# A Small Binder on an Acetyltransferase Surface: Strand, Helix and Loops

## The two chains

The target is a GNAT family N-acetyltransferase from *Aminobacter*, possibly one domain of the protein. Enzymes of this family transfer an acetyl group from acetyl-coenzyme A to an acceptor molecule.

Target sequence: MNDNAHTTLRPARSGDGQAVFDVTRHSVRELAQGHYSAEQIAGWMGNRTPDTYEALIAKGLMVVAEQDDRVVGFVDSEPGEVTRLFLLAGAAGSGLGKVLLEIGIQNARRDHDGPIKVESTINAEGFYRRHGFRTVERGYFSHGVGGEPIEIVHMEL

The binder is a minibinder of 70 residues.

Starting binder sequence: MLRIVAILAEIDGEEIEYSKEKISYEEAIKKAREIREKLRKEGKKFKILLIADDKNKTIRIELSEEELNQ

A model of the two together, with the target as the first chain:
Amino acid sequence: MNDNAHTTLRPARSGDGQAVFDVTRHSVRELAQGHYSAEQIAGWMGNRTPDTYEALIAKGLMVVAEQDDRVVGFVDSEPGEVTRLFLLAGAAGSGLGKVLLEIGIQNARRDHDGPIKVESTINAEGFYRRHGFRTVERGYFSHGVGGEPIEIVHMEL
Amino acid sequence: MLRIVAILAEIDGEEIEYSKEKISYEEAIKKAREIREKLRKEGKKFKILLIADDKNKTIRIELSEEELNQ
Repeated sequence: MNDNAHTTLRPARSGDGQAVFDVTRHSVRELAQGHYSAEQIAGWMGNRTPDTYEALIAKGLMVVAEQDDRVVGFVDSEPGEVTRLFLLAGAAGSGLGKVLLEIGIQNARRDHDGPIKVESTINAEGFYRRHGFRTVERGYFSHGVGGEPIEIVHMEL
Repeated sequence: MLRIVAILAEIDGEEIEYSKEKISYEEAIKKAREIREKLRKEGKKFKILLIADDKNKTIRIELSEEELNQ
């Protein structure tokens, strides 16, 4: 029996905002250690708070992944776009990112005809490409306070 | 591709299996909508669950009314 592999995906609900914020913050921080300054990371998070994520949760398409009653990842979508996909490093490498992405894609198809979009960091581009996305355009994003813009890749499925 | 290996419903604390077909997530959502309509006619409170196979790991996916309302 593989008890330490139990993962439940469920709709996000009111009250999850702190956990979703924490997953986002920790995931973004790990990118900084390999690629971005602390100032860029602070600018990336900007004025976001747990309440920022409660507002996204209220839109009704966010799905969280839980392990041992702890949120370890999530995906969020809008019609036509997978808008956010974050996963703690300890949960990465288990195929959970693929599962979250496929759910996010299905949710993005709601009320939408046409390509499904994502805005990817450089290090995530390979992950999306392996799942059928293609690069449409490369660009830069400046997201608040901070020094240099962050390179992003616009991709479509 | 996400592979769904079972569709269950939790009704009054019991899990009842409605499908063992191995199907895509998209197809599983379509079948879940049919099951929801059947259970609504029976007037029961229920929760629909998809079971995904990820190599030696079972992933349980709870579906919201929002996901089923298409």

No effect described here was measured: a model predicted each structure, and each verdict on binding was computed from how that model judged the interface. Whether any of these proteins binds in reality is unknown.

## The site

The modelled site combined a strand, a helix and nearby loops of the target. The target's strand, around Thr7 to Pro11, offered backbone groups for pairing as well as side chains. Its helix presented a mixed face: Val99 and Ile103 were nonpolar, Lys98 and Glu102 charged, and Gln106 polar. Gly60 and Arg110 lay in loops.

In the starting design, strand 4 of the binder ran along the target's strand. Arg60 and Glu62 of the binder paired through their backbones with the target's Thr7 and Leu9, while the binder's Ile61 packed against the target's Leu9 and Ile103. The binder's Leu2 and Tyr25 covered the target's helix, and its tail reached the target's loops through Glu66 and Gln70.

## Strand 4, the opening loop and the tail

The first design carried one edit, isoleucine 59 to aspartate, on strand 4 of the binder. It was computed to be strongly unfavorable, and the starting design remained the current lead. Ile59 had made only light contact with the target's Thr7, Leu9 and Val99. With Asp59, the model no longer settled on a reliable placement. A likely reason is that a charged side chain suits this partly nonpolar neighborhood poorly.

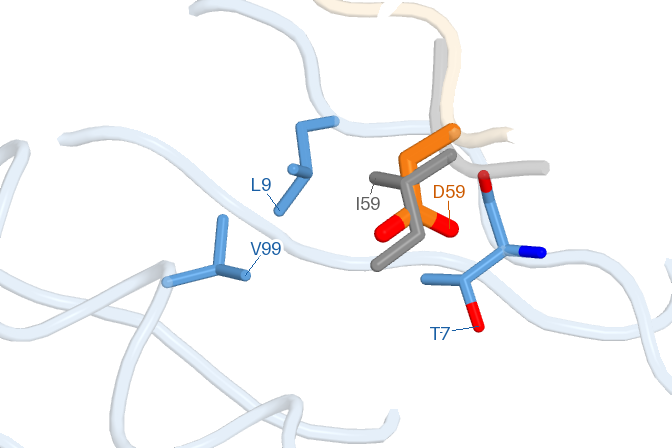
Isoleucine 59 to aspartate near the target's Thr7, Leu9 and Val99, with the old side chain in gray, the new one in orange and the target's residues in blue. These views use one predicted model apiece and draw its polar contacts as dashes; the description keeps to bonds found in a majority of the models.

The next design paired leucine 2 to methionine, in the opening loop, with glutamate 67 to methionine, in the tail. Together the edits were computed to be strongly favorable, and this design became the current lead. Met2 kept the contacts of Leu2: packing against the target's Val99 and Glu102, and a backbone hydrogen bond to Glu102. The visible change was at 67, where glutamate had only grazed its surroundings and methionine packed against the target's Val63. Nonpolar contact there may have helped, but the two edits were not separated.

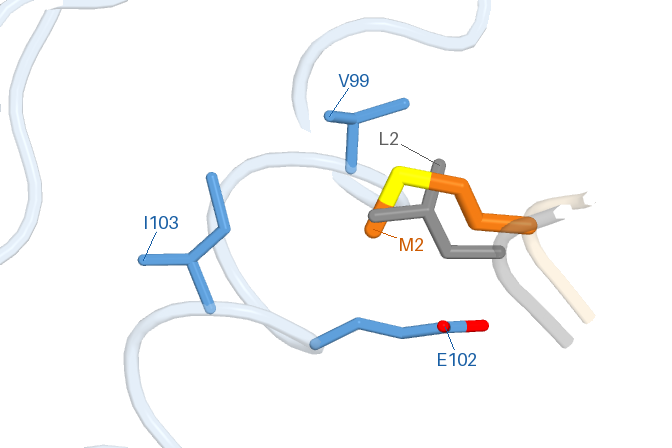
Leucine 2 to methionine beside the target's Val99, Glu102 and Ile103.

Another design changed methionine 2 to asparagine and glutamine 70, near the chain's end, to histidine. The pair was computed to be about neutral, so the current lead stayed. Asn2 lost its steady contacts with the target's helix, and His70 only brushed Arg110, against which Gln70 had packed. Elsewhere, the binder's Tyr25 gained packing on the target's Glu102, Asp54 a side-chain hydrogen bond to the backbone of Gly95, and Thr58 backbone pairing with Thr7. These gains may have offset the losses.

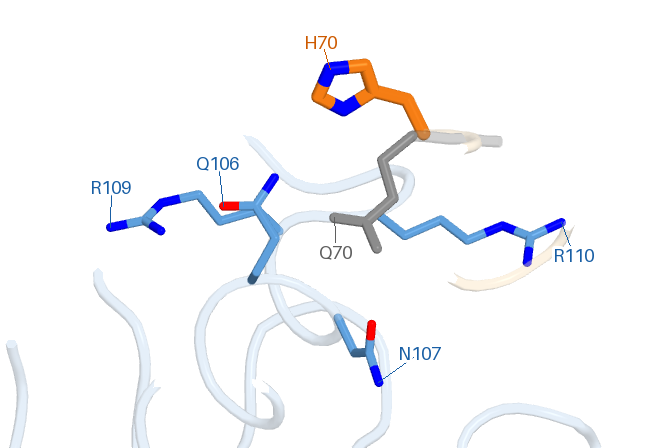
Glutamine 70 to histidine near the target's Gln106, Asn107, Arg109 and Arg110.

Methionine 2 to glutamate was then combined with methionine 67 to aspartate. This design was computed to be strongly unfavorable and was set aside. Glu2 lost the steady contacts with the target's Val99 and Glu102, and Asp67 lost the packing on Val63. New contacts from the binder's Met1, Arg3 and Asp54 did not rescue the prediction. Both edits put a negative charge where a nonpolar side chain had been, which probably hurt, though the shares of the two remain unknown.

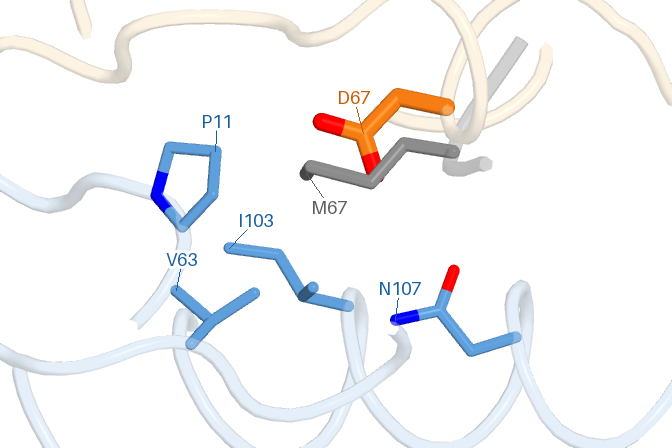
Methionine 67 to aspartate near the target's Pro11, Val63, Ile103 and Asn107.

## The chain start, helix 1 and the tail

The following design carried methionine 1 to phenylalanine and glutamate 26 to leucine, the latter on helix 1. Its computed effect was strongly unfavorable, and the lead did not change. Met1 had lightly touched the target's Lys98 and Glu102; Phe1 held no steady contact. Leu26 did pack on the target's Gln106, where Glu26 had only grazed it. But the whole binder shifted, and Met2 lost both its packing on Glu102 and its backbone hydrogen bond there. The disturbed placement may explain the result, without showing which edit caused it.

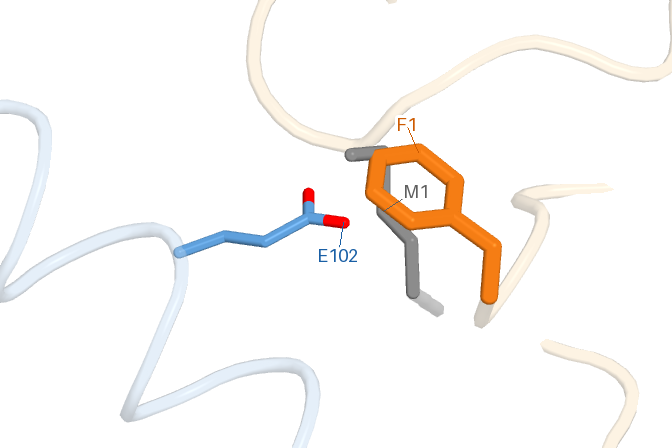
Methionine 1 to phenylalanine near the target's Glu102, with the old binder laid onto the new pose.

Methionine 1 to threonine was tried alone. The edit was computed to be close to neutral, and it was not carried forward. Thr1 made the same faint contact with the target's Lys98 and Glu102 as Met1 had. With so little resting on this side chain, a smaller, more polar one probably cost little.

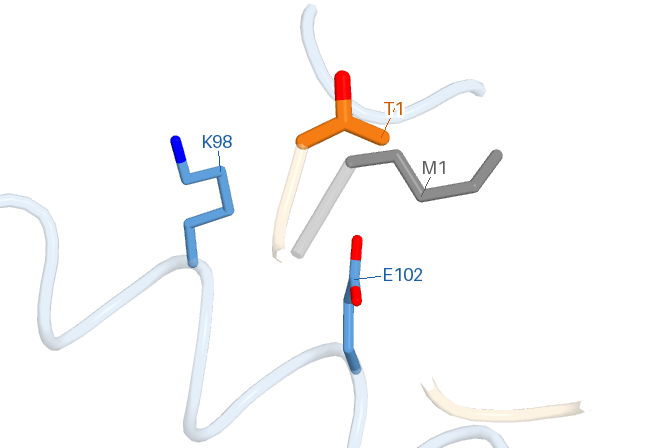
Methionine 1 to threonine near the target's Lys98 and Glu102.

Two loop positions changed together in the next design: leucine 63 to phenylalanine and glutamine 70 to threonine. The combination was computed to be strongly unfavorable, leaving the lead in place. Leu63 had barely met the target's Pro11, while Gln70 had packed on Arg110. The model gave no dependable placement for the edited binder, so its contacts cannot say which change did the harm.

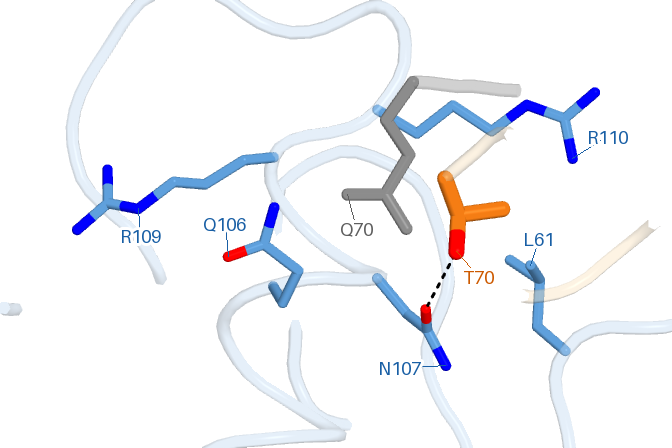
Glutamine 70 to threonine near the target's Leu61, Gln106, Asn107, Arg109 and Arg110.

Glutamate 26 to isoleucine, on helix 1, was joined with arginine 60 to methionine, on strand 4. Here too the computed effect was strongly unfavorable, and the design was dropped. Glu26 had only skimmed the target's Gln106, and Arg60 had met Thr7 and Leu9 through its backbone. Again no trustworthy placement emerged. The earlier contacts do not explain so large a loss.

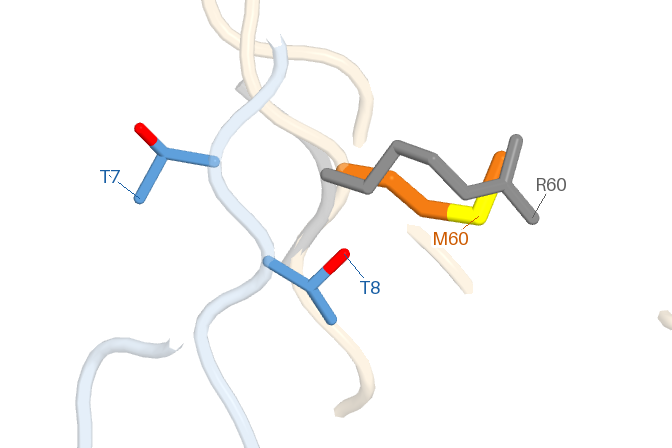
Arginine 60 to methionine near the target's Thr7 and Thr8, with the variant laid onto the earlier design's pose.

## Strands 3 and 4 with the tail

The next design placed tyrosine at two sites, changing aspartate 54, on strand 3, and glutamine 70, in the tail. The pair was computed to be about neutral, and the current lead held. Tyr54 packed against the target's Gly95 and Val99, which Asp54 had touched lightly or not at all. Tyr70 kept the packing on the target's Arg110, and the binder's Ile59 gained contact with Val99. More contact did not bring a better prediction, and the contacts do not show why.

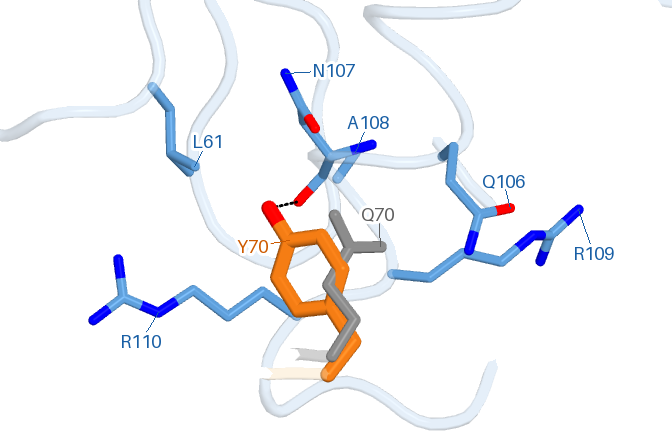
Glutamine 70 to tyrosine near the target's Leu61, Gln106, Asn107, Ala108, Arg109 and Arg110.

Methionine 2 to serine came with glutamate 62 to tryptophan, on strand 4. Together they were computed to be unfavorable, and the lead was kept. Ser2 barely reached the target's Glu102. Trp62 packed on the target's His6 and Thr8, with a hydrogen bond to His6, but gave up Glu62's packing on Arg10. The binder also shifted, and Arg60 lost its backbone pairing with the target's Thr7 and Leu9. The bulky ring may have disturbed the strand, though serine 2 could also have contributed.

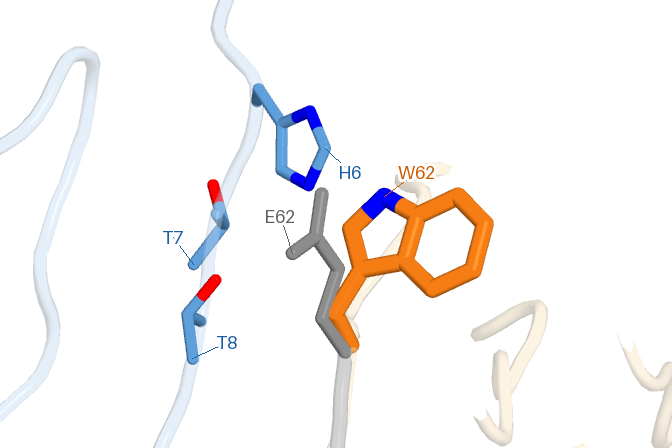
Glutamate 62 to tryptophan near the target's His6, Thr7 and Thr8, with the old binder laid onto the new pose.

A single edit in the tail followed, asparagine 69 to glutamate. It was computed to be favorable, and the design became the current lead. Asn69 had made no steady contact with the target, whereas Glu69 packed on Arg110 and formed a salt bridge with it. Opposite charges offer a natural reason for the gain.

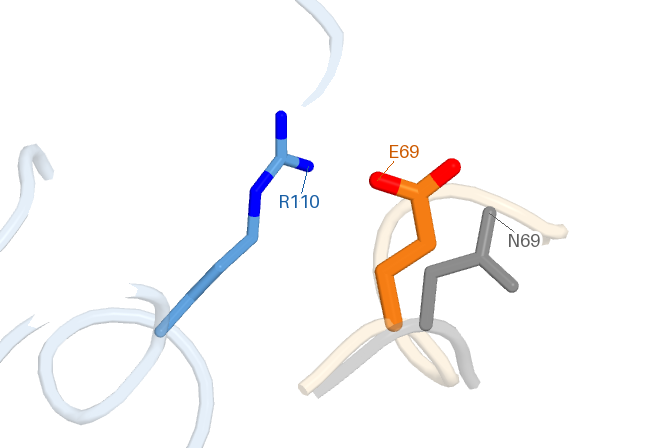
Asparagine 69 to glutamate beside the target's Arg110.

Lysine 57 to asparagine, on strand 4, was tried with leucine 63 to valine. The two were computed to be unfavorable, and neither was carried forward. Lys57 had lightly touched the target's Ser94; Asn57 brushed Asn4 instead. Val63 lost the faint contact that Leu63 had made with the target's Pro11. Such small changes do not clearly account for the result.

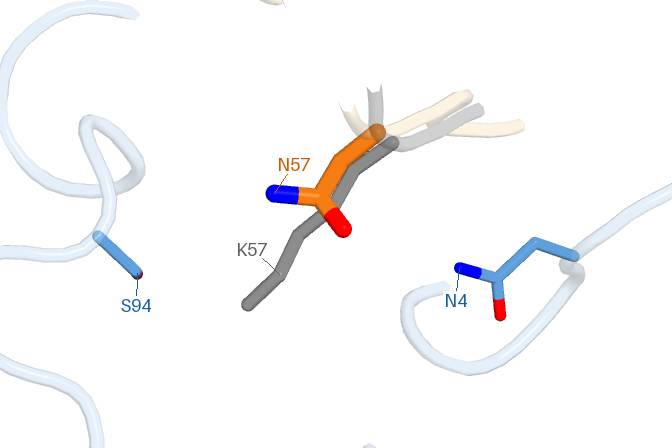
Lysine 57 to asparagine near the target's Asn4 and Ser94.

On strand 3, aspartate 54 was changed to histidine, with no other edit. The change was computed to be favorable, and this design took over as the current lead. Asp54 had only light contacts around the target's Ser94 to Lys98. His54 packed on Gly95 and Val99, and its side chain made a hydrogen bond to the backbone of Gly95. An aromatic ring that can also form a hydrogen bond probably suits this spot. The binder's Glu69 lost its salt bridge with the target's Arg110, yet the overall prediction still improved.

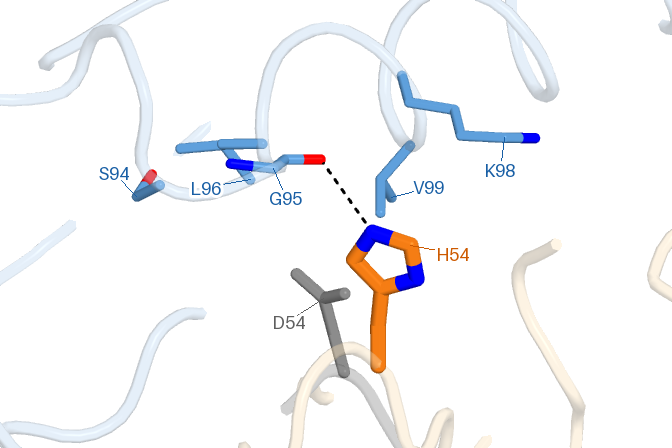
Aspartate 54 to histidine near the target's Ser94, Gly95, Leu96, Lys98 and Val99.

Two strand 4 edits came next, lysine 57 to alanine and isoleucine 59 to asparagine. They were computed to be strongly unfavorable as a pair, so the lead stood. Ala57 made only faint contact with the target's Ala5, in place of Lys57's faint contact with Asp3. Asn59 packed on the target's Leu9, where Ile59 had packed on Thr7. A polar side chain against leucine is a plausible weakness, but the edit at 57 leaves the cause open.

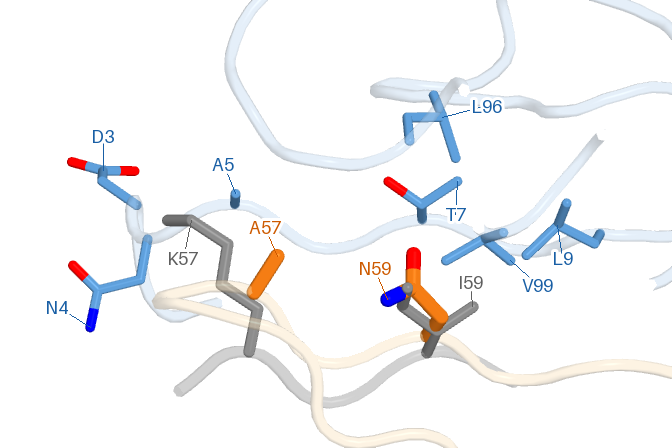
Isoleucine 59 to asparagine and lysine 57 to alanine near the target's Asp3, Asn4, Ala5, Thr7, Leu9, Leu96 and Val99.

## The binder's loops and strand 4

Methionine 2 to glutamate was next tested by itself. It was computed to be strongly unfavorable, and the lead was unchanged. Glu2 lost the packing on the target's Val99 and Glu102 and the backbone hydrogen bond to Glu102. The binder's His54 also lost its packing on Val99, and Gln70 its backbone pairing with Asp111. Asparagine 2 had lost the same local contacts in a design computed as neutral, so the negative charge near the target's Glu102 is a likely part of the problem.

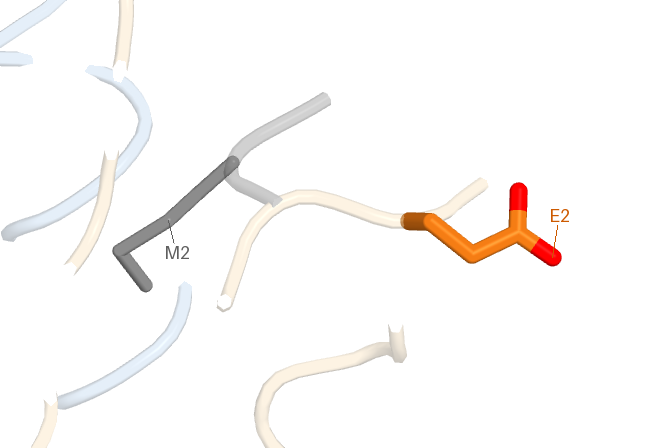
Methionine 2 to glutamate, with the old binder laid onto the new pose and no target residue close enough to be drawn.

In the tail, glutamate 66 was changed to lysine. The edit was computed to be roughly neutral and was not kept. Glu66 had packed on the target's Gly60; Lys66 did so too and added contact with Leu61 and Arg110. That put it close to a like charge on Arg110, although the binder's Glu69 regained its salt bridge there. Extra contact and charge repulsion may have balanced out.

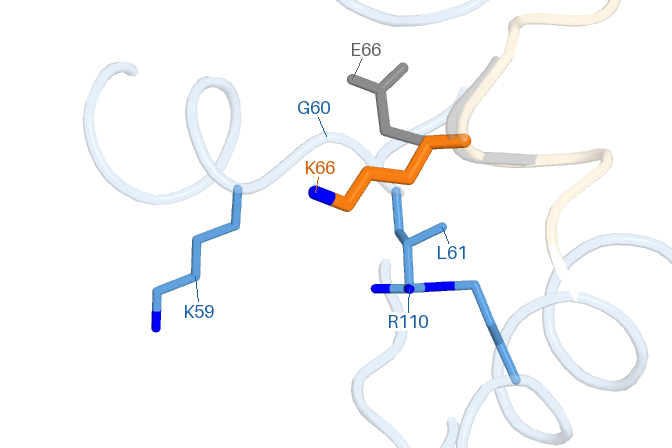
Glutamate 66 to lysine near the target's Lys59, Gly60, Leu61 and Arg110.

The next design combined arginine 60 to valine, on strand 4, with serine 64 to lysine, in the loop after it. This pair was computed to be strongly unfavorable, and the lead remained. Yet Val60 kept the backbone pairing with the target's Thr7 and Leu9, Lys64 still packed on Pro11, and the binder's Glu62 gained contact with Pro11. The contacts offer no explanation for the loss.

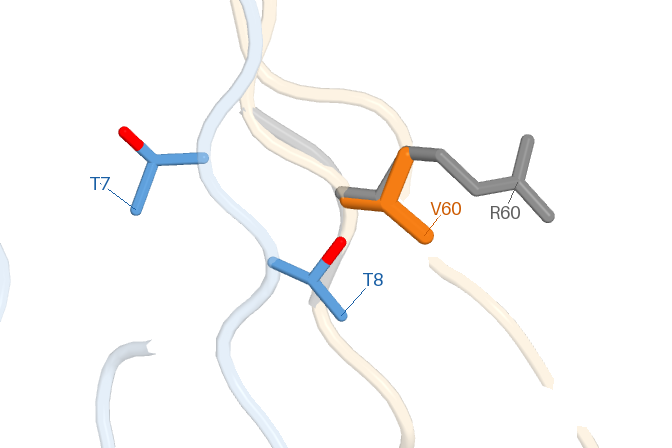
Arginine 60 to valine near the target's Thr7 and Thr8.

Asparagine 56 to glycine, in the loop between strands 3 and 4, was computed to be about neutral, and the lead was retained. Neither residue held steady contact with the target, which fits the small effect. The binder's Met2 gained packing on the target's Ile103, with no clear benefit to the prediction.

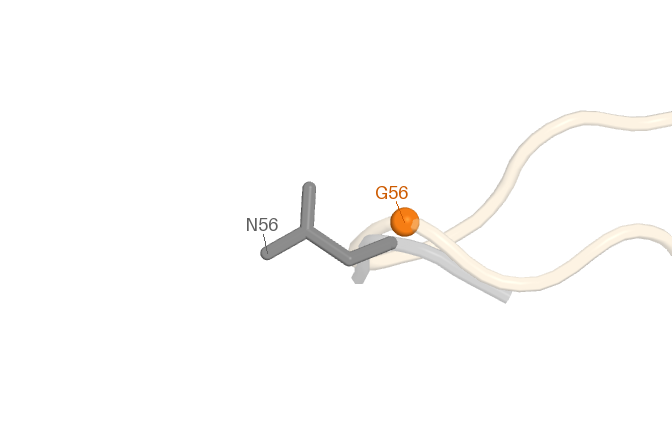
Asparagine 56 to glycine, with no target residue close enough to be drawn.

## The whole interface

The best design overall carried four changes from the start: leucine 2 to methionine, aspartate 54 to histidine, glutamate 67 to methionine and asparagine 69 to glutamate. It was computed to be far more favorable than the starting design, with a confidently predicted interface.

Best binder sequence: MMRIVAILAEIDGEEIEYSKEKISYEEAIKKAREIREKLRKEGKKFKILLIADHKNKTIRIELSEEMLEQ

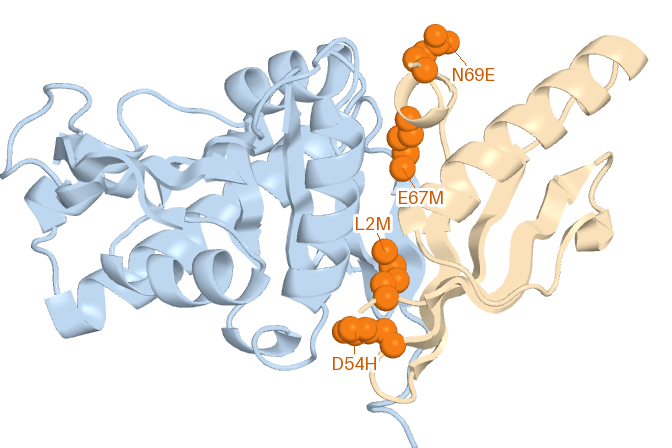
The whole complex, with the target in pale blue, the binder in pale orange and the side chains that differ from the start as orange spheres.

## What this target wants from a binder

The predictions favor a binder strand paired with the target's Thr7 and Leu9. Arg60 and Glu62 of the binder supply that pairing through their backbones, but their side chains are not free to vary: every design that changed either one was predicted to be worse, always alongside another edit. Ile59 is best left nonpolar. Aspartate there was strongly unfavorable by itself, and asparagine was so in company.

Against the target's helix, position 2 favors a nonpolar side chain such as methionine, beside Val99 and Glu102. Glutamate is the clearest thing to avoid, since it failed in the predictions even alone. Asparagine was tolerated in one paired design, so lost contact there is not always costly. At position 54, histidine is favored for joining contact with Gly95 and Val99 to a hydrogen bond. Tyrosine matched the packing without a predicted gain, though it was tested only with a second edit.

Near the target's loops, glutamate 69 suits the positive charge of Arg110, and methionine 67 suits Val63, though its benefit was never separated from that of methionine 2. Position 70 accepted histidine and tyrosine in neutral pairs, while threonine appeared only in a failed one. Positions 1, 56 and 66 each tolerated a single edit, so they seem to offer room for change more than a source of strength.

The broader lesson is to match side chains to their surroundings: nonpolar beside Val99 and Val63, negative beside Arg110, and no added negative charge near Glu102. Counting contacts is not enough, because several designs gained or kept them without any predicted improvement.